# A nanobody against an actinomycete LuxR family regulator

How can a binder cover nonpolar side chains without stranding the charged groups beside them? This mostly helical site on a LuxR family transcriptional regulator from Actinomycetes mixes aliphatic residues with glutamates, aspartates and arginines, whose charges are costly to remove from water. All structures and binding outcomes described here are computed predictions, not measurements.

Target: MRPTSPPSPCPAPCPAPHPTPRPDLSEREVEVLIAWLACDSKREVTERLFLADSTVSTYIQRVRSKYDAVGRPARTKVRLLVRAVEDGYIGLDDL

Starting nanobody (VHH): QVQLVESGGGMVQPGGSLRLSCAASGFLIFIYDMSWVRRAPGKGPEWVSTIKGRGGSTSYAESVEGRFTISRDNAKNTLYLQMNSLKPEDTALYYCAKPPLRGFSGGRMYWGQGTQVTVSS

Computed backbone of the complex, before any changes:
Amino acid sequence: MRPTSPPSPCPAPCPAPHPTPRPDLSEREVEVLIAWLACDSKREVTERLFLADSTVSTYIQRVRSKYDAVGRPARTKVRLLVRAVEDGYIGLDDL
Amino acid sequence: QVQLVESGGGMVQPGGSLRLSCAASGFLIFIYDMSWVRRAPGKGPEWVSTIKGRGGSTSYAESVEGRFTISRDNAKNTLYLQMNSLKPEDTALYYCAKPPLRGFSGGRMYWGQGTQVTVSS
């Protein structure tokens, strides 16, 4: 882990004057979310993460509930992708 | 459970080549920004190369650029380092490293036991 460095200043003007509340996702939840959003094959997700399809769906529903709880609902896959991009889990150049 | 197992090291003459492998389990390698790090005798860790998750862009330390190539096989969940034109100063214990996910504020770095590369005549 790197020692603390000065926070990178947001170039003026800063585009986000309101703090964006972040859901309290576990690393596993974020991993499943990214895999589900980015993989073309749900089978690859289930095999590599040793999870059944129903377990993947449970993780995704839990993620959706946590986003809803912080006022950033994501009822569609497209909206969840937007949330992942907003929170830095996925870059637009990753698509 | 996260596990990383490096292999492919050995003794090689200057100018030779080796290909290192890092078999990953417990996570999907293509999601993470995976790196190779080396530790030469009596020295601290030195970053060697990184391949970014998903998009796959690569970067290299100046000392190895043009000689080493990082790659991965997502189907086999394996990271590779092709090392060409090896020099005695490349002698080190080589580790693959899994940082926390990009954008995630928690988590830890993982690495395996490493694989020894020795470049000598």
């Amino acid at each position: 882990m790197r020692p603390t460095s000065p926070p990178s200043p947001c170039p003026a003007p800063c585009p986000a004057p309101h703090p964006t509340p972040r859901p309290d996702l576990s690393e596993r939840e974020v991993e499943v979310l990214i895999a589900w959003l980015a993989c073309d094959s749900k089978r690859e997700v289930t095999e590599r993460l040793f999870l059944a399809d129903s377990t993947v769906s449970t993780y995704i529903q839990r993620v959706r509930s946590k986003y809803d709880a912080v006022g950033r609902p994501a009822r569609t896959k497209v909206r969840l992708l937007v949330r992942a991009v907003e929170d830095g889990y996925i870059g637009l150049d990753d698509l | 459970q996260v596990q990383l197992v490096e292999s492919g090291g050995g003794m090689v003459q200057p100018g030779g080549s080796l290909r290192l492998s890092c078999a990953a389990s417990g996570f999907l390698i293509f999601i993470y920004d995976m790196s190779w790090v080396r530790r030469a005798p009596g020295k601290g860790p030195e970053w060697v190369s990184t391949i970014k998750g998903r998009g796959g862009s690569t970067s290299y330390a100046e000392s190895v650029e043009g000689r080493f190539t990082i790659s991965r096989d997502n189907a086999k969940n394996t990271l590779y380092l092709q090392m060409n034109s090896l020099k005695p100063e490349d002698t080190a214990l080589y580790y693959c490293a899994k940082p926390p996910l990009r954008g995630f504020s928690g988590g830890r770095m993982y690495w395996g036991q490493g694989t020894q590369v020795t470049v000598s005549s």

Numbering runs sequentially along each chain and follows no antibody scheme. Mutations are always in the binder, and each variant is compared with the parent sequence, the best design at that point.

## CDR3 and its CDR1 neighbours

Is P99→L + R102→S + F104→H favourable or unfavourable for binding?

Result: Unfavourable, by prediction. In the parent's CDR3, R102 forms a salt bridge with target D94, F104 rests against target S26, E27, V30 and Y89, and P99 has no steady partner. Removing a charge, adding a polar ring or loosening the loop could each contribute, but the variant cannot be placed reliably.

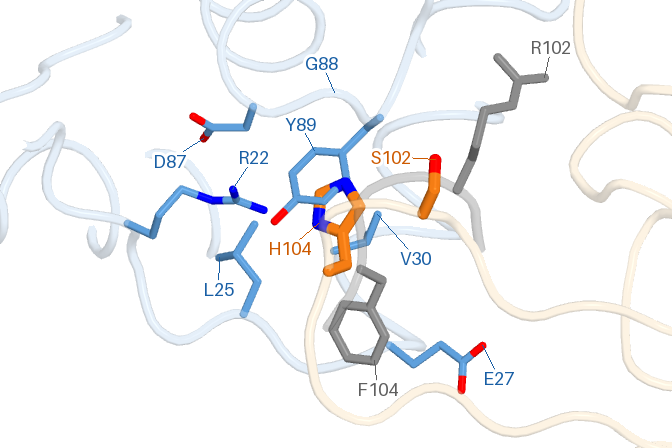
F104→H and R102→S on the parent's pose, with old side chains gray, new ones orange, and target residues, including E27, V30 and Y89, blue. Only one of the repeated predictions is pictured each time, with dashes for its possible hydrogen bonds; the discussion ignores those that don't recur across predictions.

Does Y32→H + R102→S + G103→P make this a weaker binder?

Result: Yes, it is predicted to be much weaker. In the parent, Y32 of CDR1 hydrogen-bonds to target E31, and the G103 backbone to target R22. Histidine has less reach than tyrosine, and proline restricts the backbone, so either bond might suffer. No dependable pose is available to check.

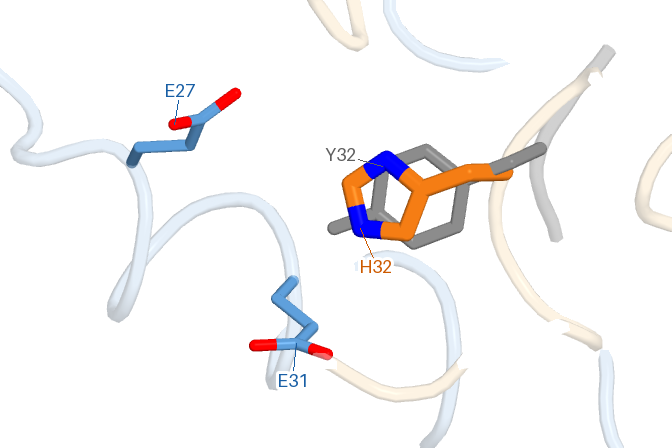
Y32→H beside target E27 and E31.

Does Y32→H + G103→P + F104→H disrupt association with the target?

Result: Yes, modelled association is severely disrupted, leaving no clear pose. Keeping binder R102 evidently cannot offset this combination. Suspicion falls on the mutations at 32 and 103, shared with the previous variant, though neither is tested alone.

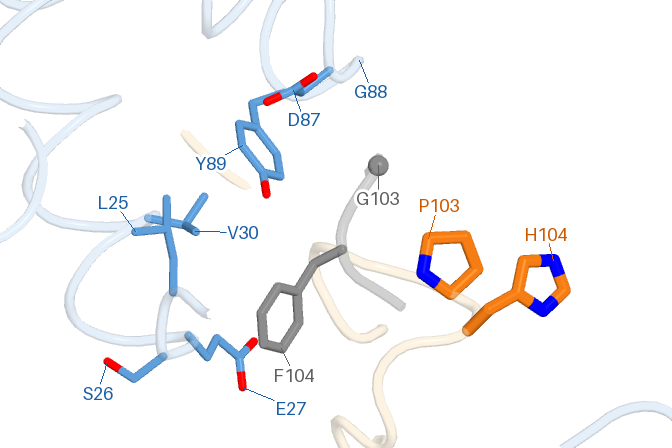
F104→H and G103→P on the parent's pose, near target E27, V30 and Y89.

Could I31→V + R102→S + F104→I weaken the interaction?

Result: Unlikely; it is expected to strengthen it, and this becomes the parent sequence. In CDR1, V31 keeps target E31 and I34 and adds A35. Binder I104 covers only target E27 and V30, while S102 gives up the salt bridge and grazes target G88 and Y89. Binder L28 gains packing and a backbone hydrogen bond with target E31, and binder F30 meets target A38. Smaller side chains may let CDR1 settle closer, but no single mutation can take the credit.

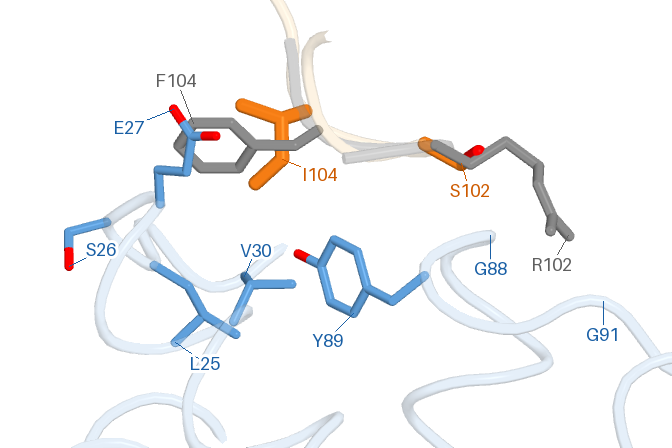
F104→I and R102→S near target E27, V30, G88 and Y89.

## The centre of the interface and its flanks

If you try L101→W, what outcome for binding do you anticipate?

Result: A large predicted decline. In CDR3, L101 nestles among target E27, V30, E31 and I34, where leucine suits both aliphatic side chains and the hydrocarbon stems of glutamates. Tryptophan yields no trustworthy pose, probably because its double ring is too bulky.

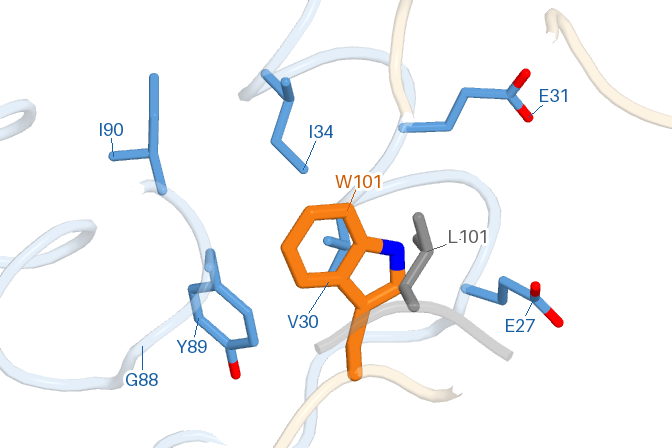
L101→W among target E27, V30, E31 and I34.

Is F30→I + S102→W favourable or unfavourable for binding?

Result: Strongly unfavourable in the prediction, with no settled pose. The parent's F30, in CDR1, lies against target A38, R48 and L49, while S102 only brushes a target loop. Isoleucine may cover less surface than the ring, or tryptophan may crowd that loop.

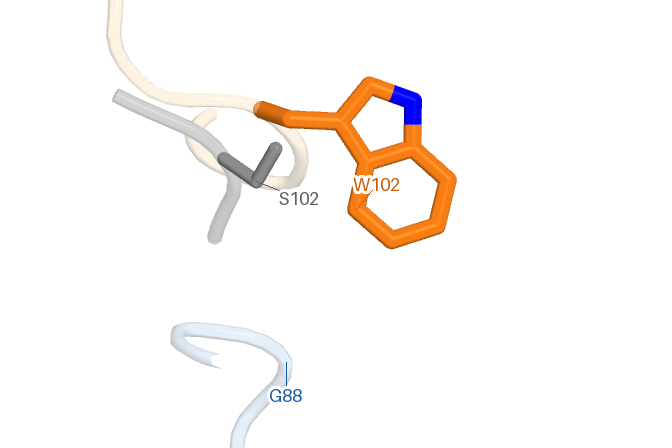
S102→W on the parent's pose, beside target G88.

Does L28→H + V31→K + I104→R make this a weaker binder?

Result: Yes, much weaker, as computed. In the parent, L28 touches target E31 and L51, V31 touches target E31, I34 and A35, and I104 touches target E27 and V30. Positive charges might seem suited to the glutamates, but burying polar groups against the nonpolar neighbours probably costs more than it returns. The variant's own contacts are unresolved.

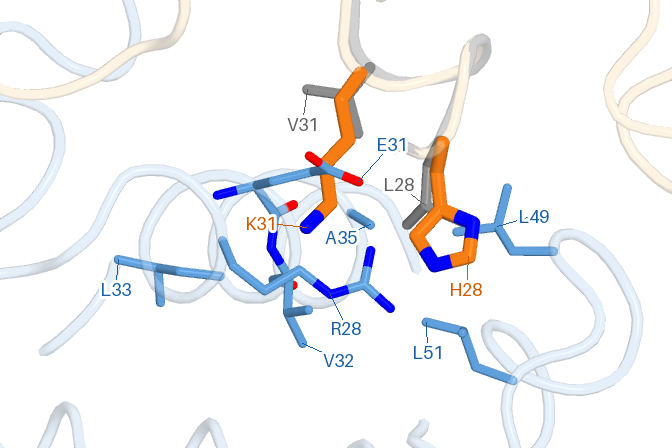
L28→H and V31→K on the parent's pose, near target E31, A35 and L51.

Does I29→F disrupt association with the target?

Result: No, predicted association is promoted, and this becomes the parent sequence. Neither residue at this CDR1 position makes steady target contact. Elsewhere, K52 of CDR2 gains a salt bridge with target D94, while binder F30 leaves target A38 and framework A75 leaves target F50. The loop may be reshaped, but direct contacts do not explain the gain.

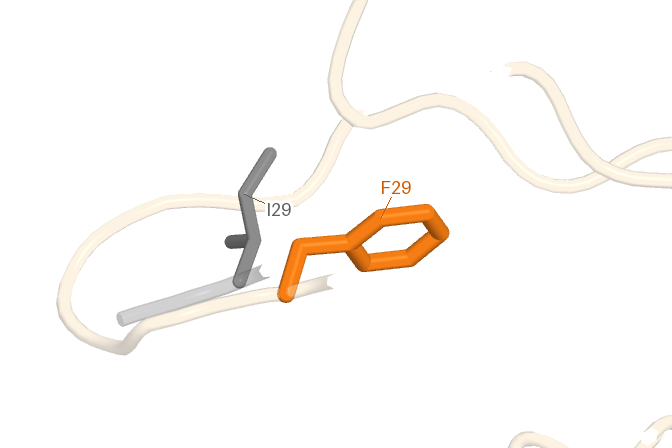
I29→F, with no target residue close enough to draw.

Could F30→Y + K98→V + I104→V weaken the interaction?

Result: Yes, it is predicted to weaken it greatly. Binder Y30 keeps target A35 and R48 but loses L49. In CDR3, V98 cannot maintain lysine's salt bridge to target E27, and binder Y32 also loses its hydrogen bond to that glutamate. V104 retains target E27 and V30 and adds Y89. Covering E27 while removing its polar partners is a plausible cost, though the mutations are not separated.

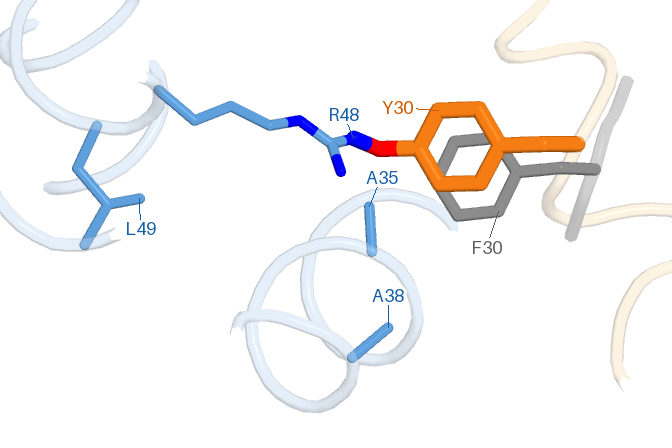
F30→Y near target A35, A38, R48 and L49.

If you try I104→H + S105→T, what do you anticipate for binding?

Result: A predicted decline. H104 keeps isoleucine's contacts with target E27 and V30, adds S26 and hydrogen-bonds to the E27 backbone. Position 105 of CDR3 has no steady partner before or after. The new bond may not repay the cost of stripping water from histidine.

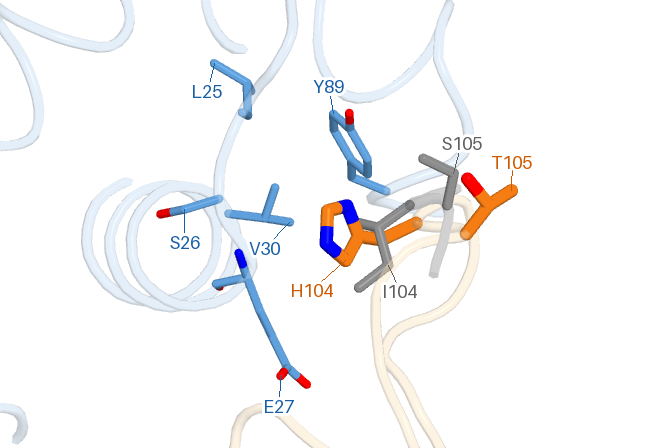
I104→H and S105→T near target S26, E27 and V30.

## CDR2 alongside the other loops

Is F30→Y + R54→S + G103→R favourable or unfavourable for binding?

Result: Highly unfavourable, as modelled. In the parent, F30 meets target A35, R48 and L49, R54 of CDR2 leans on target A38 and D94, and the G103 backbone bonds to target R22. An added hydroxyl, a shortened side chain or lost glycine flexibility could each matter; without a reliable pose, the cause stays open.

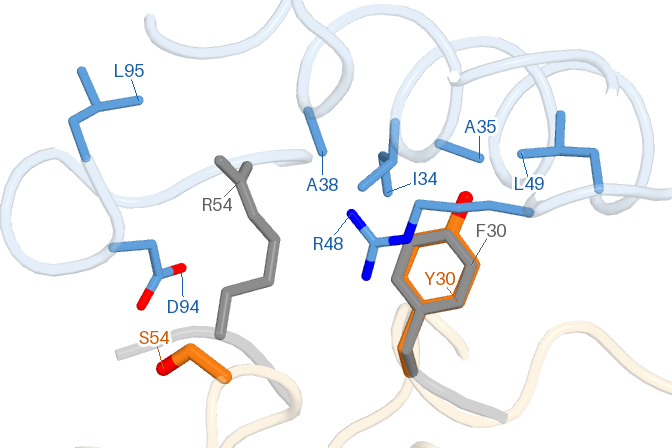
F30→Y and R54→S on the parent's pose, near target A38, R48, L49 and D94.

Does V31→I + K52→Y + I104→F make this a weaker binder?

Result: Yes, predicted binding is far weaker. Binder I31 retains only target I34, Y52 loses the salt bridge to target D94, and F104 adds target S26. The pose shifts: binder L28 trades target L49 for I34 and A35, and binder F30 leaves target A35 and R48. Added bulk and the missing charge may together pull CDR1 out of register.

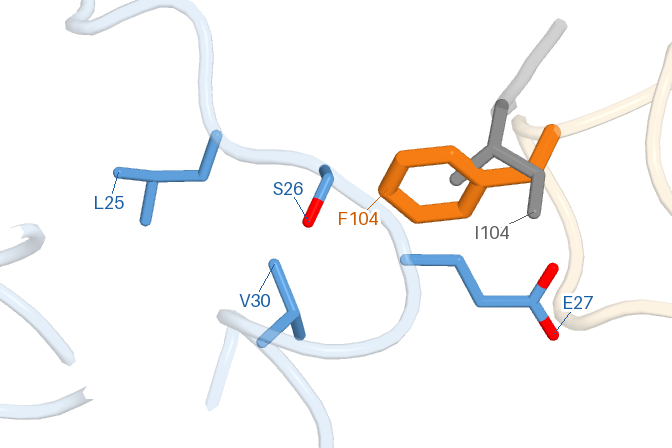
I104→F near target S26, E27 and V30, with the parent laid onto the variant's pose.

## CDR1 and CDR3 against the target helices

Does L101→F disrupt association with the target?

Result: Yes, computed association is impaired. Phenylalanine keeps leucine's contacts with target V30, E31 and I34 and adds E27, so lost contacts are not the explanation. Together with the tryptophan variant, this suggests that flat rings fit here less well than branched leucine.

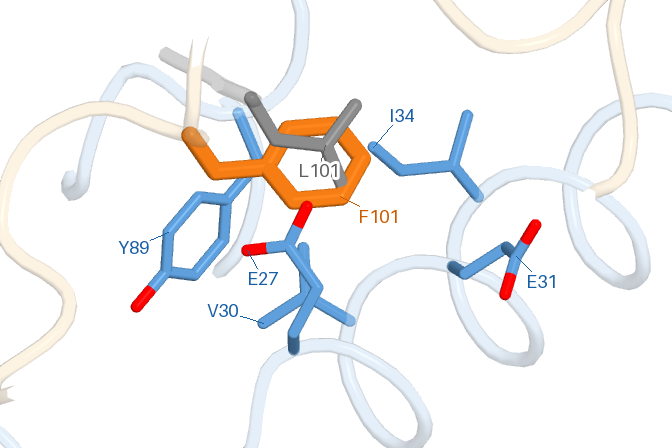
L101→F among target E27, V30, E31 and I34.

Could L28→F + F30→Y + P100→I weaken the interaction?

Result: Yes, a large weakening is predicted, and the pose is uncertain. The parent's L28 and F30 both touch target L49, while P100 of CDR3 just skims target E27. Larger side chains may crowd CDR1, and removing proline may loosen the loop carrying L101.

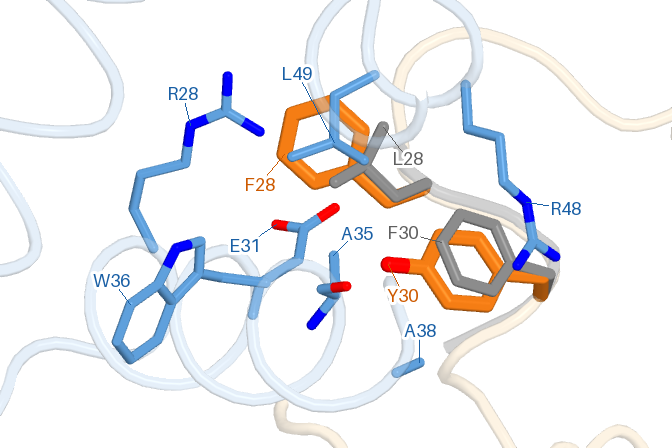
L28→F and F30→Y on the parent's pose, near target E31, A35, R48 and L49.

If you try I104→H alone, what do you anticipate for binding?

Result: A modelled decline. Histidine again touches target S26 as well as E27 and V30. Binder S102 gains a hydrogen bond to the target G88 backbone, while binder R54 leaves target D94. Histidine is therefore enough to cause a setback, perhaps because target V30 suits a nonpolar partner.

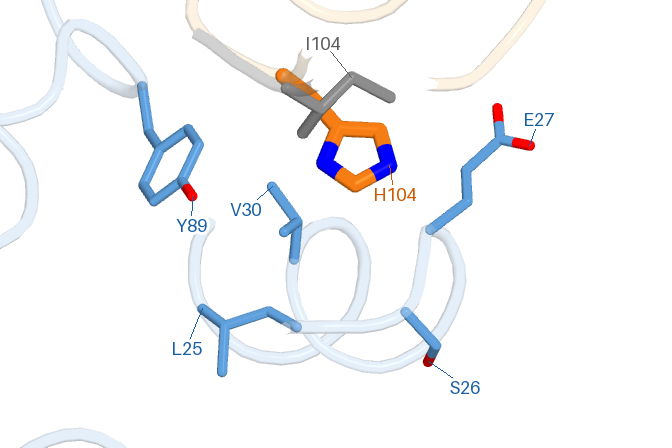
I104→H near target S26, E27 and V30.

Is L28→I + S105→T favourable or unfavourable for binding?

Result: Favourable, by prediction, and both mutations are kept. I28 preserves the backbone hydrogen bond to target E31 and packing against target E31 and L49, and adds A35. T105 has no steady contact, and binder R54 leaves target D94. Isoleucine's branching may fit the helix better, though threonine could contribute indirectly.

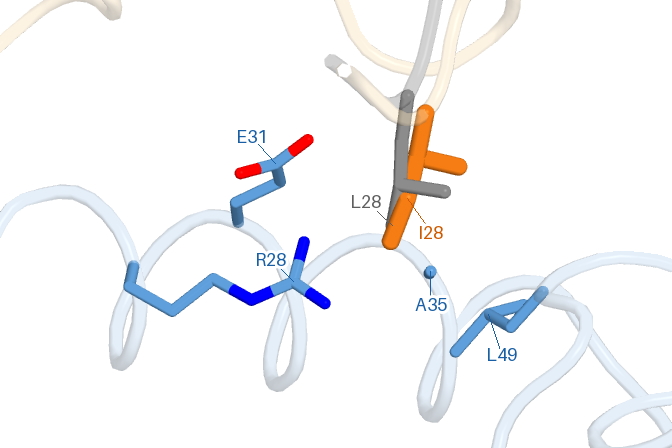
L28→I near target E31, A35 and L49.

## The whole interface

The best design carries L28→I + I29→F + I31→V + R102→S + F104→I + S105→T. Its predicted binding is far better than the starting design's, with moderate confidence in the interface.

Final sequence: QVQLVESGGGMVQPGGSLRLSCAASGFIFFVYDMSWVRRAPGKGPEWVSTIKGRGGSTSYAESVEGRFTISRDNAKNTLYLQMNSLKPEDTALYYCAKPPLSGITGGRMYWGQGTQVTVSS

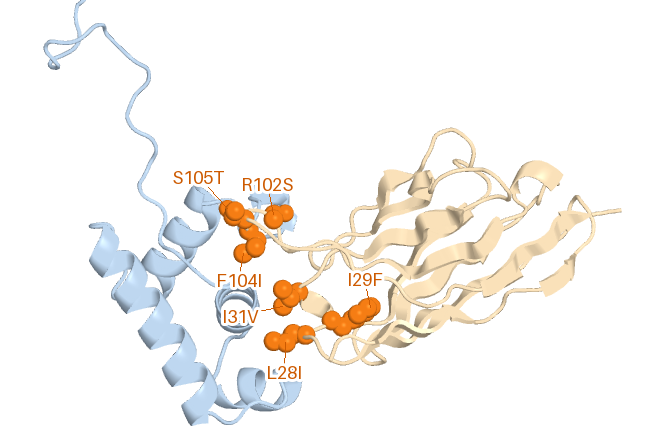
The final complex, with the target pale blue, the binder pale orange and side chains that differ from the start as orange spheres.

The predictions favour branched aliphatic side chains at binder I28, V31, L101 and I104, covering the target helix from E27 to A35, with binder F30 against target A35, R48 and L49. Polar links surround this packing: binder Y32 and the L101 backbone to target E27, the I28 backbone to target E31, the G103 backbone to target R22, and binder K52 to target D94. Phenylalanine is also favoured at binder position 29, apparently indirectly, whereas arginine at 102 is dispensable.

The clearest things to avoid in the binder are aromatic rings at 101 and histidine at 104. Tyrosine at 30, charges at 31 or 104, and replacing Y32, K52, K98 or G103 are also disfavoured in the predictions, though only as parts of combined mutations.